Nanobody variants against a DUF192 protein

The target was a DUF192 domain-containing protein from Candidatus Parvarchaeota. Its site spanned a helix, strands and loops, with aromatic and aliphatic side chains lying alongside charged ones.

Target sequence: MKERCDFYKNRKIIAKEVKYCRSFSSKVLGLMFTSSPGQGAFLPDVKDIHMNFVRFELRVIWLDKNFKVVHQTIARKWRLYNGPEEAQHVLELPVDKRYNIKVGDKLEIKIYGNKK

Starting nanobody sequence: QVQLQESGGGLVQAGGSLRLSCTTSGFTSSLIAMSWFRQAPGEEREFVGAISWINGSTYYADSVKGRFTISRDNAKNTFYLQMNSLKTEDTAVYYCAALVMWRGEKNPASFSTYWGQGTQVTVSS

Predicted starting complex, target first:
Amino acid sequence: MKERCDFYKNRKIIAKEVKYCRSFSSKVLGLMFTSSPGQGAFLPDVKDIHMNFVRFELRVIWLDKNFKVVHQTIARKWRLYNGPEEAQHVLELPVDKRYNIKVGDKLEIKIYGNKK
Amino acid sequence: QVQLQESGGGLVQAGGSLRLSCTTSGFTSSLIAMSWFRQAPGEEREFVGAISWINGSTYYADSVKGRFTISRDNAKNTFYLQMNSLKTEDTAVYYCAALVMWRGEKNPASFSTYWGQGTQVTVSS
């Protein structure tokens, strides 16, 4: 099965079982063509995201190289979102769950599962 | 180098049909999706429909579903919007748009949207 990751703030879990998009193709696809956002997706080394063929809105969180939250927004379908200059990674989460995440937070990631 | 050119707009009576064309150059190997948007005076640009270059899937806004059809002709690098059963509320400038993927050494996934100049469609009663 595919790699997953969990996110922590101050050693407390804030998002779990997030899809880890390691490959170039998985970064392009993200959550395209899926019926549900599931637990979300993490796109390392990505600054720009697109919402083409994504069937739902997403909470999009931009992280800098130190995993500090530098920006977040609710991404609407069929739009392109460019991250701020300092952004290095993108975390996409469902909009129907509440996450205690705000700009300035430092997050920690734990990756697990089988590599592909 | 990336170029999009719309054509096929014009004046048509309600109930009629038009076919818009969008000719592409300079980026066909890096395309992710092609789409049509439209904008009436004083309104925001709204999504009409799209086709994925990844798997050929199409999707349409509810307001045009069943009346508009998107297709492509890869031999001509041309992307079409067939508009049937036109209504006065379809009057707008129609734009084609291309979602293009970039590959960079430091940031391997980056995206841009390129827009055509637009073609006017006017539907009279």

Numbering ran sequentially along each chain, not by an antibody scheme. All structures and effects on binding were computed predictions, presumably reasonable guesses, and none was measured. Each replacement was made in the binder, on the best design so far.

1. Introducing L99->I in CDR3 was predicted to lower binding to the target. Leucine had packed against target H50 and N52, whereas the isoleucine variant could not be placed reliably. The two side chains are equal in size, so branching nearer the backbone may have spoiled the fit.

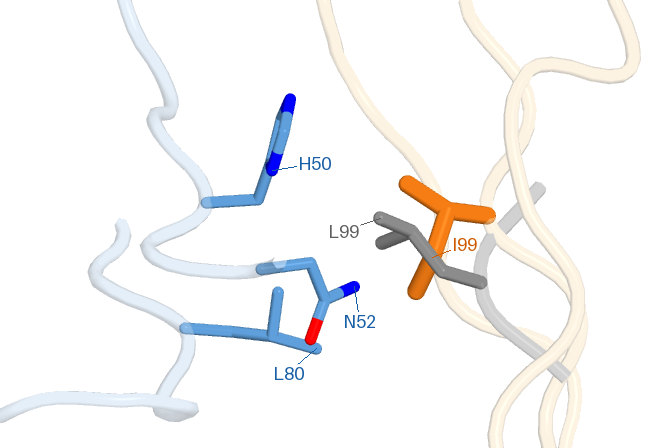
L99->I beside target H50, N52 and L80, with the old side chain in gray, the new one in orange and target residues in blue. In every panel, a dashed line is a polar contact in that particular model; only those that persist from model to model count as bonds in the text.

2. With the starting design as the baseline, I51->E in CDR2 lowered predicted affinity. Isoleucine had only grazed target F53, so its contact hardly explained why the binding arrangement became uncertain. This position usually faces the nanobody core, where a charge could have unsettled the loop.

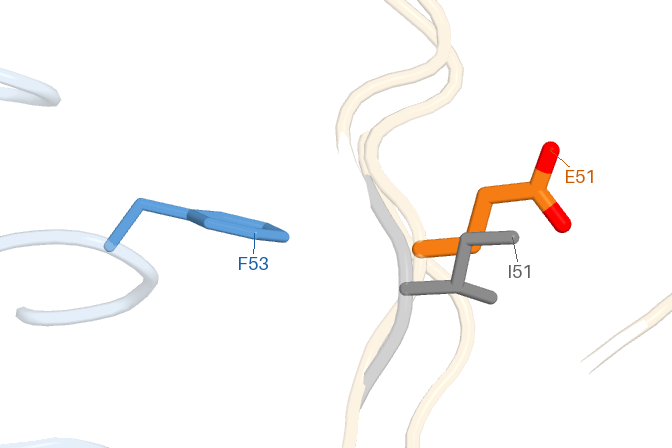
I51->E beside target F53.

3. With R103->G in CDR3, the modelled complex seemed more loosely bound. Arginine had rested against target F24, and no dependable pose emerged with glycine. Removing the side chain probably cost that packing and made the loop more flexible.

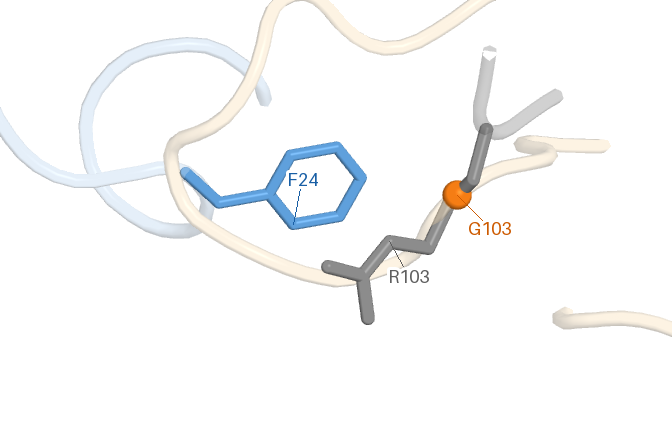
R103->G laid onto the earlier pose, with target F24.

4. Introducing S57->N in CDR2 was expected to weaken binding. Serine had lain against target F33. The larger amide may have fitted poorly beside the ring, though the variant's position was too uncertain to tell.

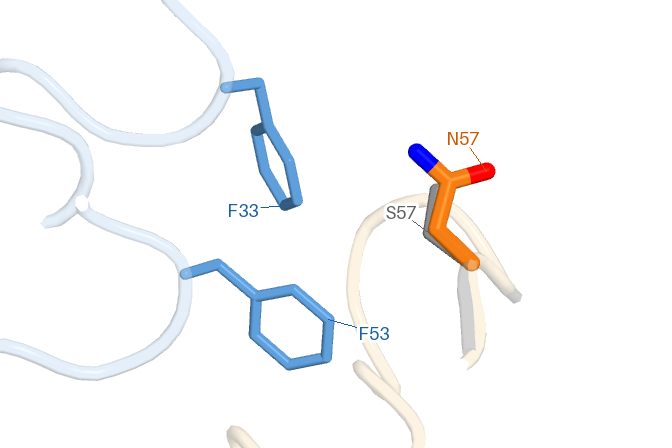
S57->N laid onto the earlier pose, with target F33 and F53.

5. Relative to the best design so far, S52->H in CDR2 reduced computed affinity. Serine had touched both F33 and F53 of the target, and the histidine variant found no convincing placement. There was possibly too little room for another ring.

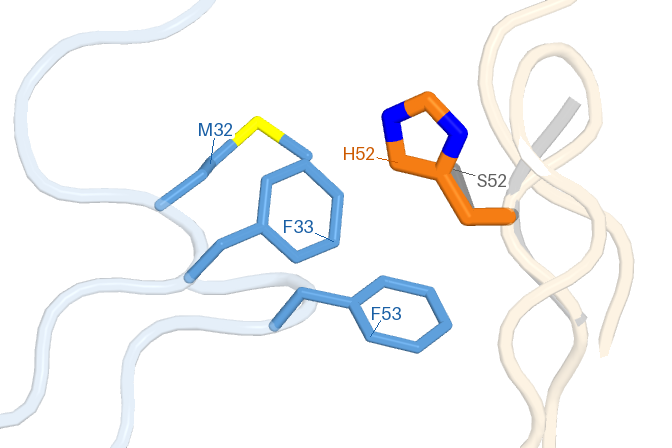
S52->H superimposed on the earlier pose, near target M32, F33 and F53.

6. With S52->M, the predicted complex seemed more loosely bound. Methionine generally suits aromatic neighbours such as target F33 and F53, yet it too left the pose unresolved. A rigid ring and a flexible chain had both done worse than serine, which suggested a size limit.

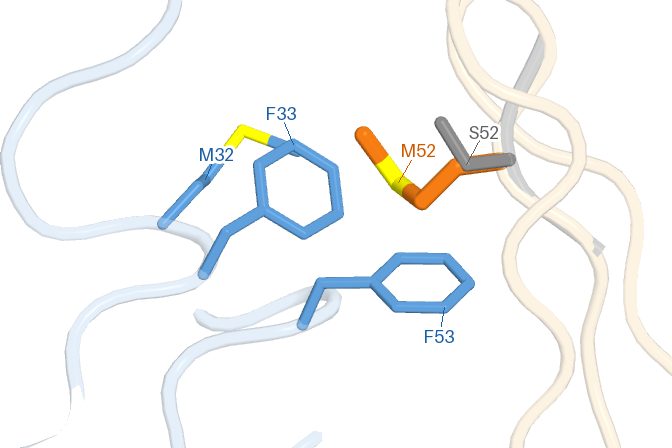
S52->M superimposed on the earlier pose, near target M32, F33 and F53.

7. Introducing F111->R in CDR3 was predicted to lower binding. Phenylalanine had nestled against target V28, H50 and L80, while no contacts could be trusted for arginine. Burying a charge on this largely nonpolar patch was a likely cost.

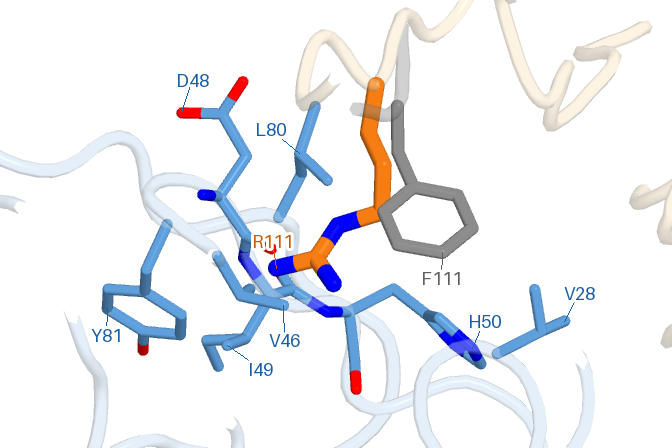
F111->R laid onto the earlier pose, with target residues including V28, H50 and L80.

8. Against the same baseline, N55->Y in CDR2 lowered expected affinity. Asparagine had packed against target F33. Tyrosine might in principle have stacked on that ring, but no clear binding mode appeared, perhaps because the loop could not accommodate it.

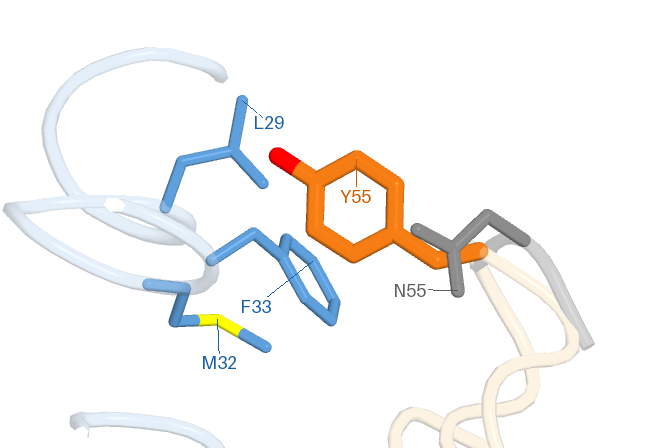
N55->Y laid onto the earlier pose, with target L29, M32 and F33.

9. With N55->S, the modelled complex seemed less tightly held. The variant could not be positioned with confidence, leaving the contact with target F33 in doubt. Since serine is smaller than asparagine, excess bulk alone could not account for the losses here.

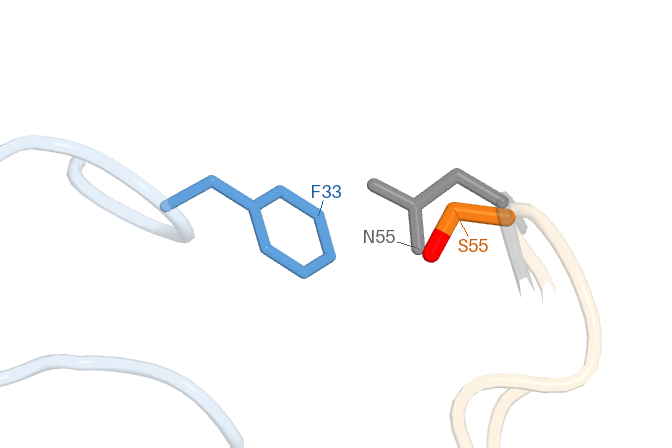
N55->S laid onto the earlier pose, with target F33.

10. Introducing N55->H was predicted to reduce binding. Histidine likewise gave no reliable arrangement against target F33. Asparagine's particular shape, or its ease in adopting tight turns, may have mattered. The starting design remained the best design so far.

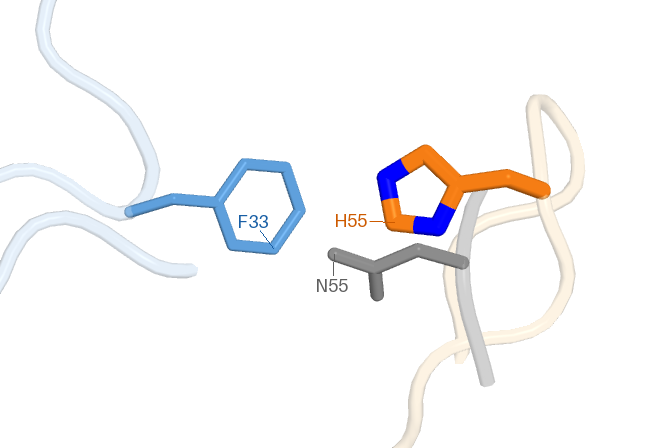
N55->H beside target F33.

11. With the starting design as the baseline, S110->R in CDR3 greatly raised predicted affinity. Serine had hydrogen-bonded to target D48. Arginine formed a salt bridge with D48 and packed against both it and target K47, while binder P108 gained a contact with target Q88. These gains apparently outweighed the nearby like charge of K47. The replacement was carried forward.

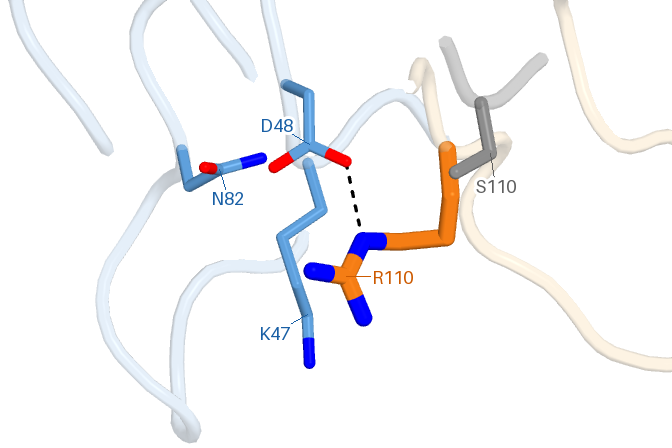
S110->R beside target K47, D48 and N82.

12. With R110->Y, the computed complex seemed far more loosely bound. Arginine had paired with target D48, and with tyrosine the pose became doubtful. A large neutral side chain was no substitute, which pointed to charge and flexible reach as arginine's advantages.

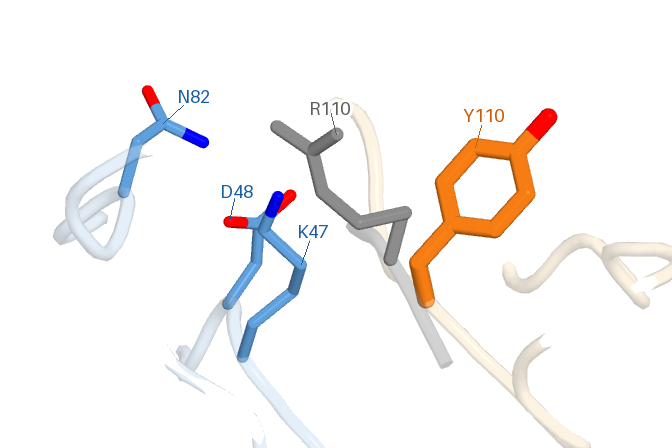
R110->Y beside target K47, D48 and N82.

13. Introducing A50->Y in CDR2 was expected to lower binding sharply. Alanine's methyl group had sat against target F53 and W78, and the tyrosine variant had no trustworthy placement. Its ring probably needed space that those target rings occupied.

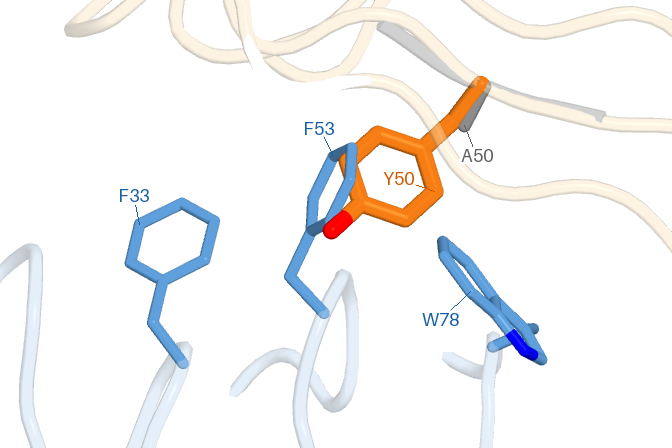
A50->Y laid onto the earlier pose, with target F33, F53 and W78.

14. Compared with the best design so far, A109->L in CDR3 greatly raised modelled affinity. Alanine had made backbone-to-backbone hydrogen bonds with target D45 and K47. Leucine kept them and added packing against target F24, K27, V28 and V46, apparently filling a mostly nonpolar hollow beyond alanine's reach. Binder P108 lost its contact with target Q88. L109 was carried forward with R110.

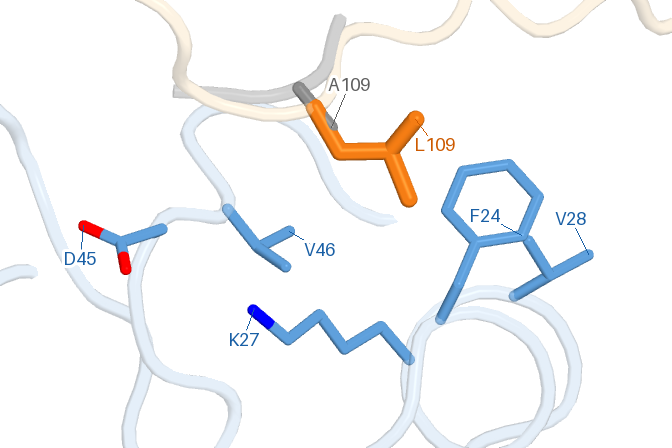
A109->L among target F24, K27, V28, D45 and V46.

15. With N55->S, now on the design carrying L109 and R110, the predicted complex seemed more loosely bound. This time the contacts were readable: serine only brushed target F33, against which asparagine had packed. Binder P108 regained its contact with target Q88, but that seemingly did not compensate. N55 stayed.

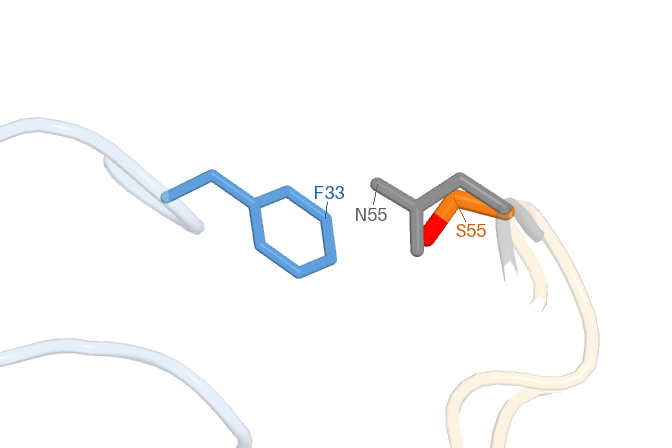
N55->S beside target F33.

16. Introducing F111->W was predicted to lower binding greatly. In this design phenylalanine had packed against target D48, I49 and H50, with a backbone hydrogen bond to D48. Tryptophan retained these and also reached target V28 and L80, while binder I32 lost its contact with V28. The larger ring may have crowded the interface, so touching more residues did not mean fitting better.

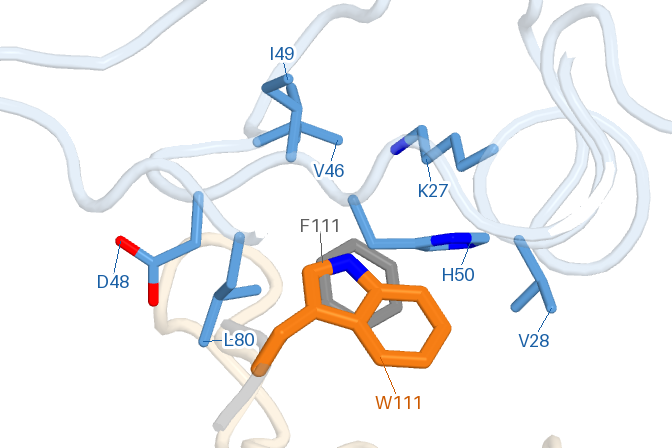
F111->W among target residues including V28, D48, I49, H50 and L80.

17. Against the best design so far, Y59->F in CDR2 kept computed affinity at about baseline. Both rings packed against target F53 and W78, which suggested that the hydroxyl contributed little. Y59 was retained.

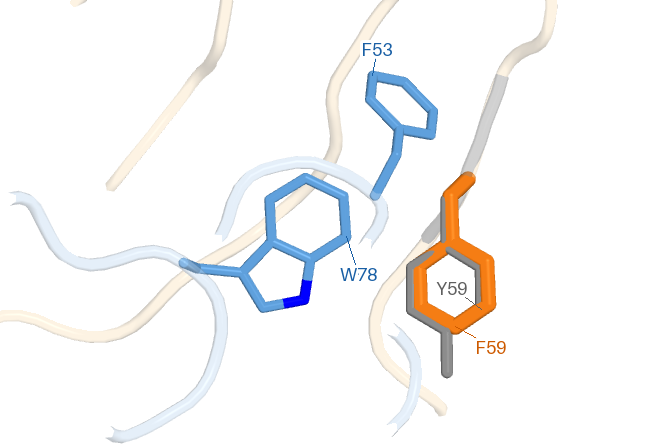
Y59->F beside target F53 and W78.

18. With P108->R in CDR3, the modelled complex seemed more tightly bound. Proline had rested on target D45, V46 and K47. Arginine packed against target K47 and Q88, hydrogen-bonded to the backbone of target E85 and A87, and formed a salt bridge with E85. Binder K106 gained a backbone hydrogen bond to Q88, although binder E105 came near the like charge of E85. The new polar contacts presumably outweighed that repulsion, and the replacement was kept.

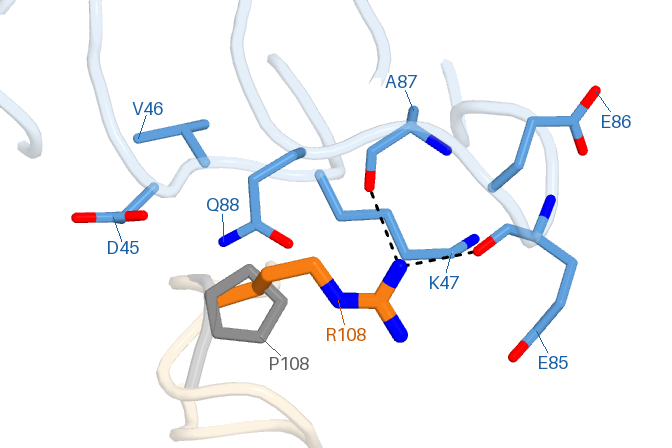
P108->R with target D45 to K47 and E85 to Q88.

The best design overall carried P108->R, A109->L and S110->R. It was predicted to bind far better than the start, and its interface was modelled with confidence.

Final nanobody sequence: QVQLQESGGGLVQAGGSLRLSCTTSGFTSSLIAMSWFRQAPGEEREFVGAISWINGSTYYADSVKGRFTISRDNAKNTFYLQMNSLKTEDTAVYYCAALVMWRGEKNRLRFSTYWGQGTQVTVSS

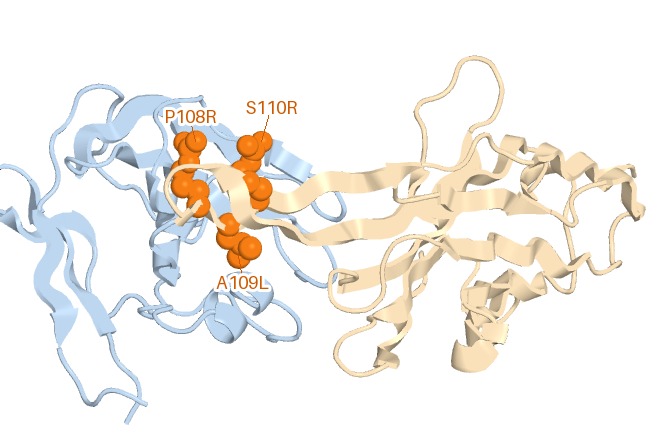
The final complex, with the target in pale blue, the binder in pale orange and the side chains that differ from the start as orange spheres.

For this target, the predictions favored a CDR3 stretch alternating positive and nonpolar side chains. Binder R108 and R110 paired with target E85 and D48, respectively. Between them, binder L109 packed around target F24, V28 and V46 while its backbone bonded to the target's. Binder F111 and L99 both met target H50, and were preferred to the alternatives tried.

Against the target's aromatic F33, F53 and W78, the predictions favored small residues at binder positions 50 and 52, asparagine at 55, and either tyrosine or phenylalanine at 59. They disfavored bulk at 50 or 52, tyrosine at 110, arginine or tryptophan at 111, and isoleucine at 99. Glutamate at 51, asparagine at 57 and glycine at 103 were also disfavored, though tried only on the starting design. Larger side chains appeared to help where they reached an acidic partner or unfilled nonpolar surface, and to hurt where the fit was already close.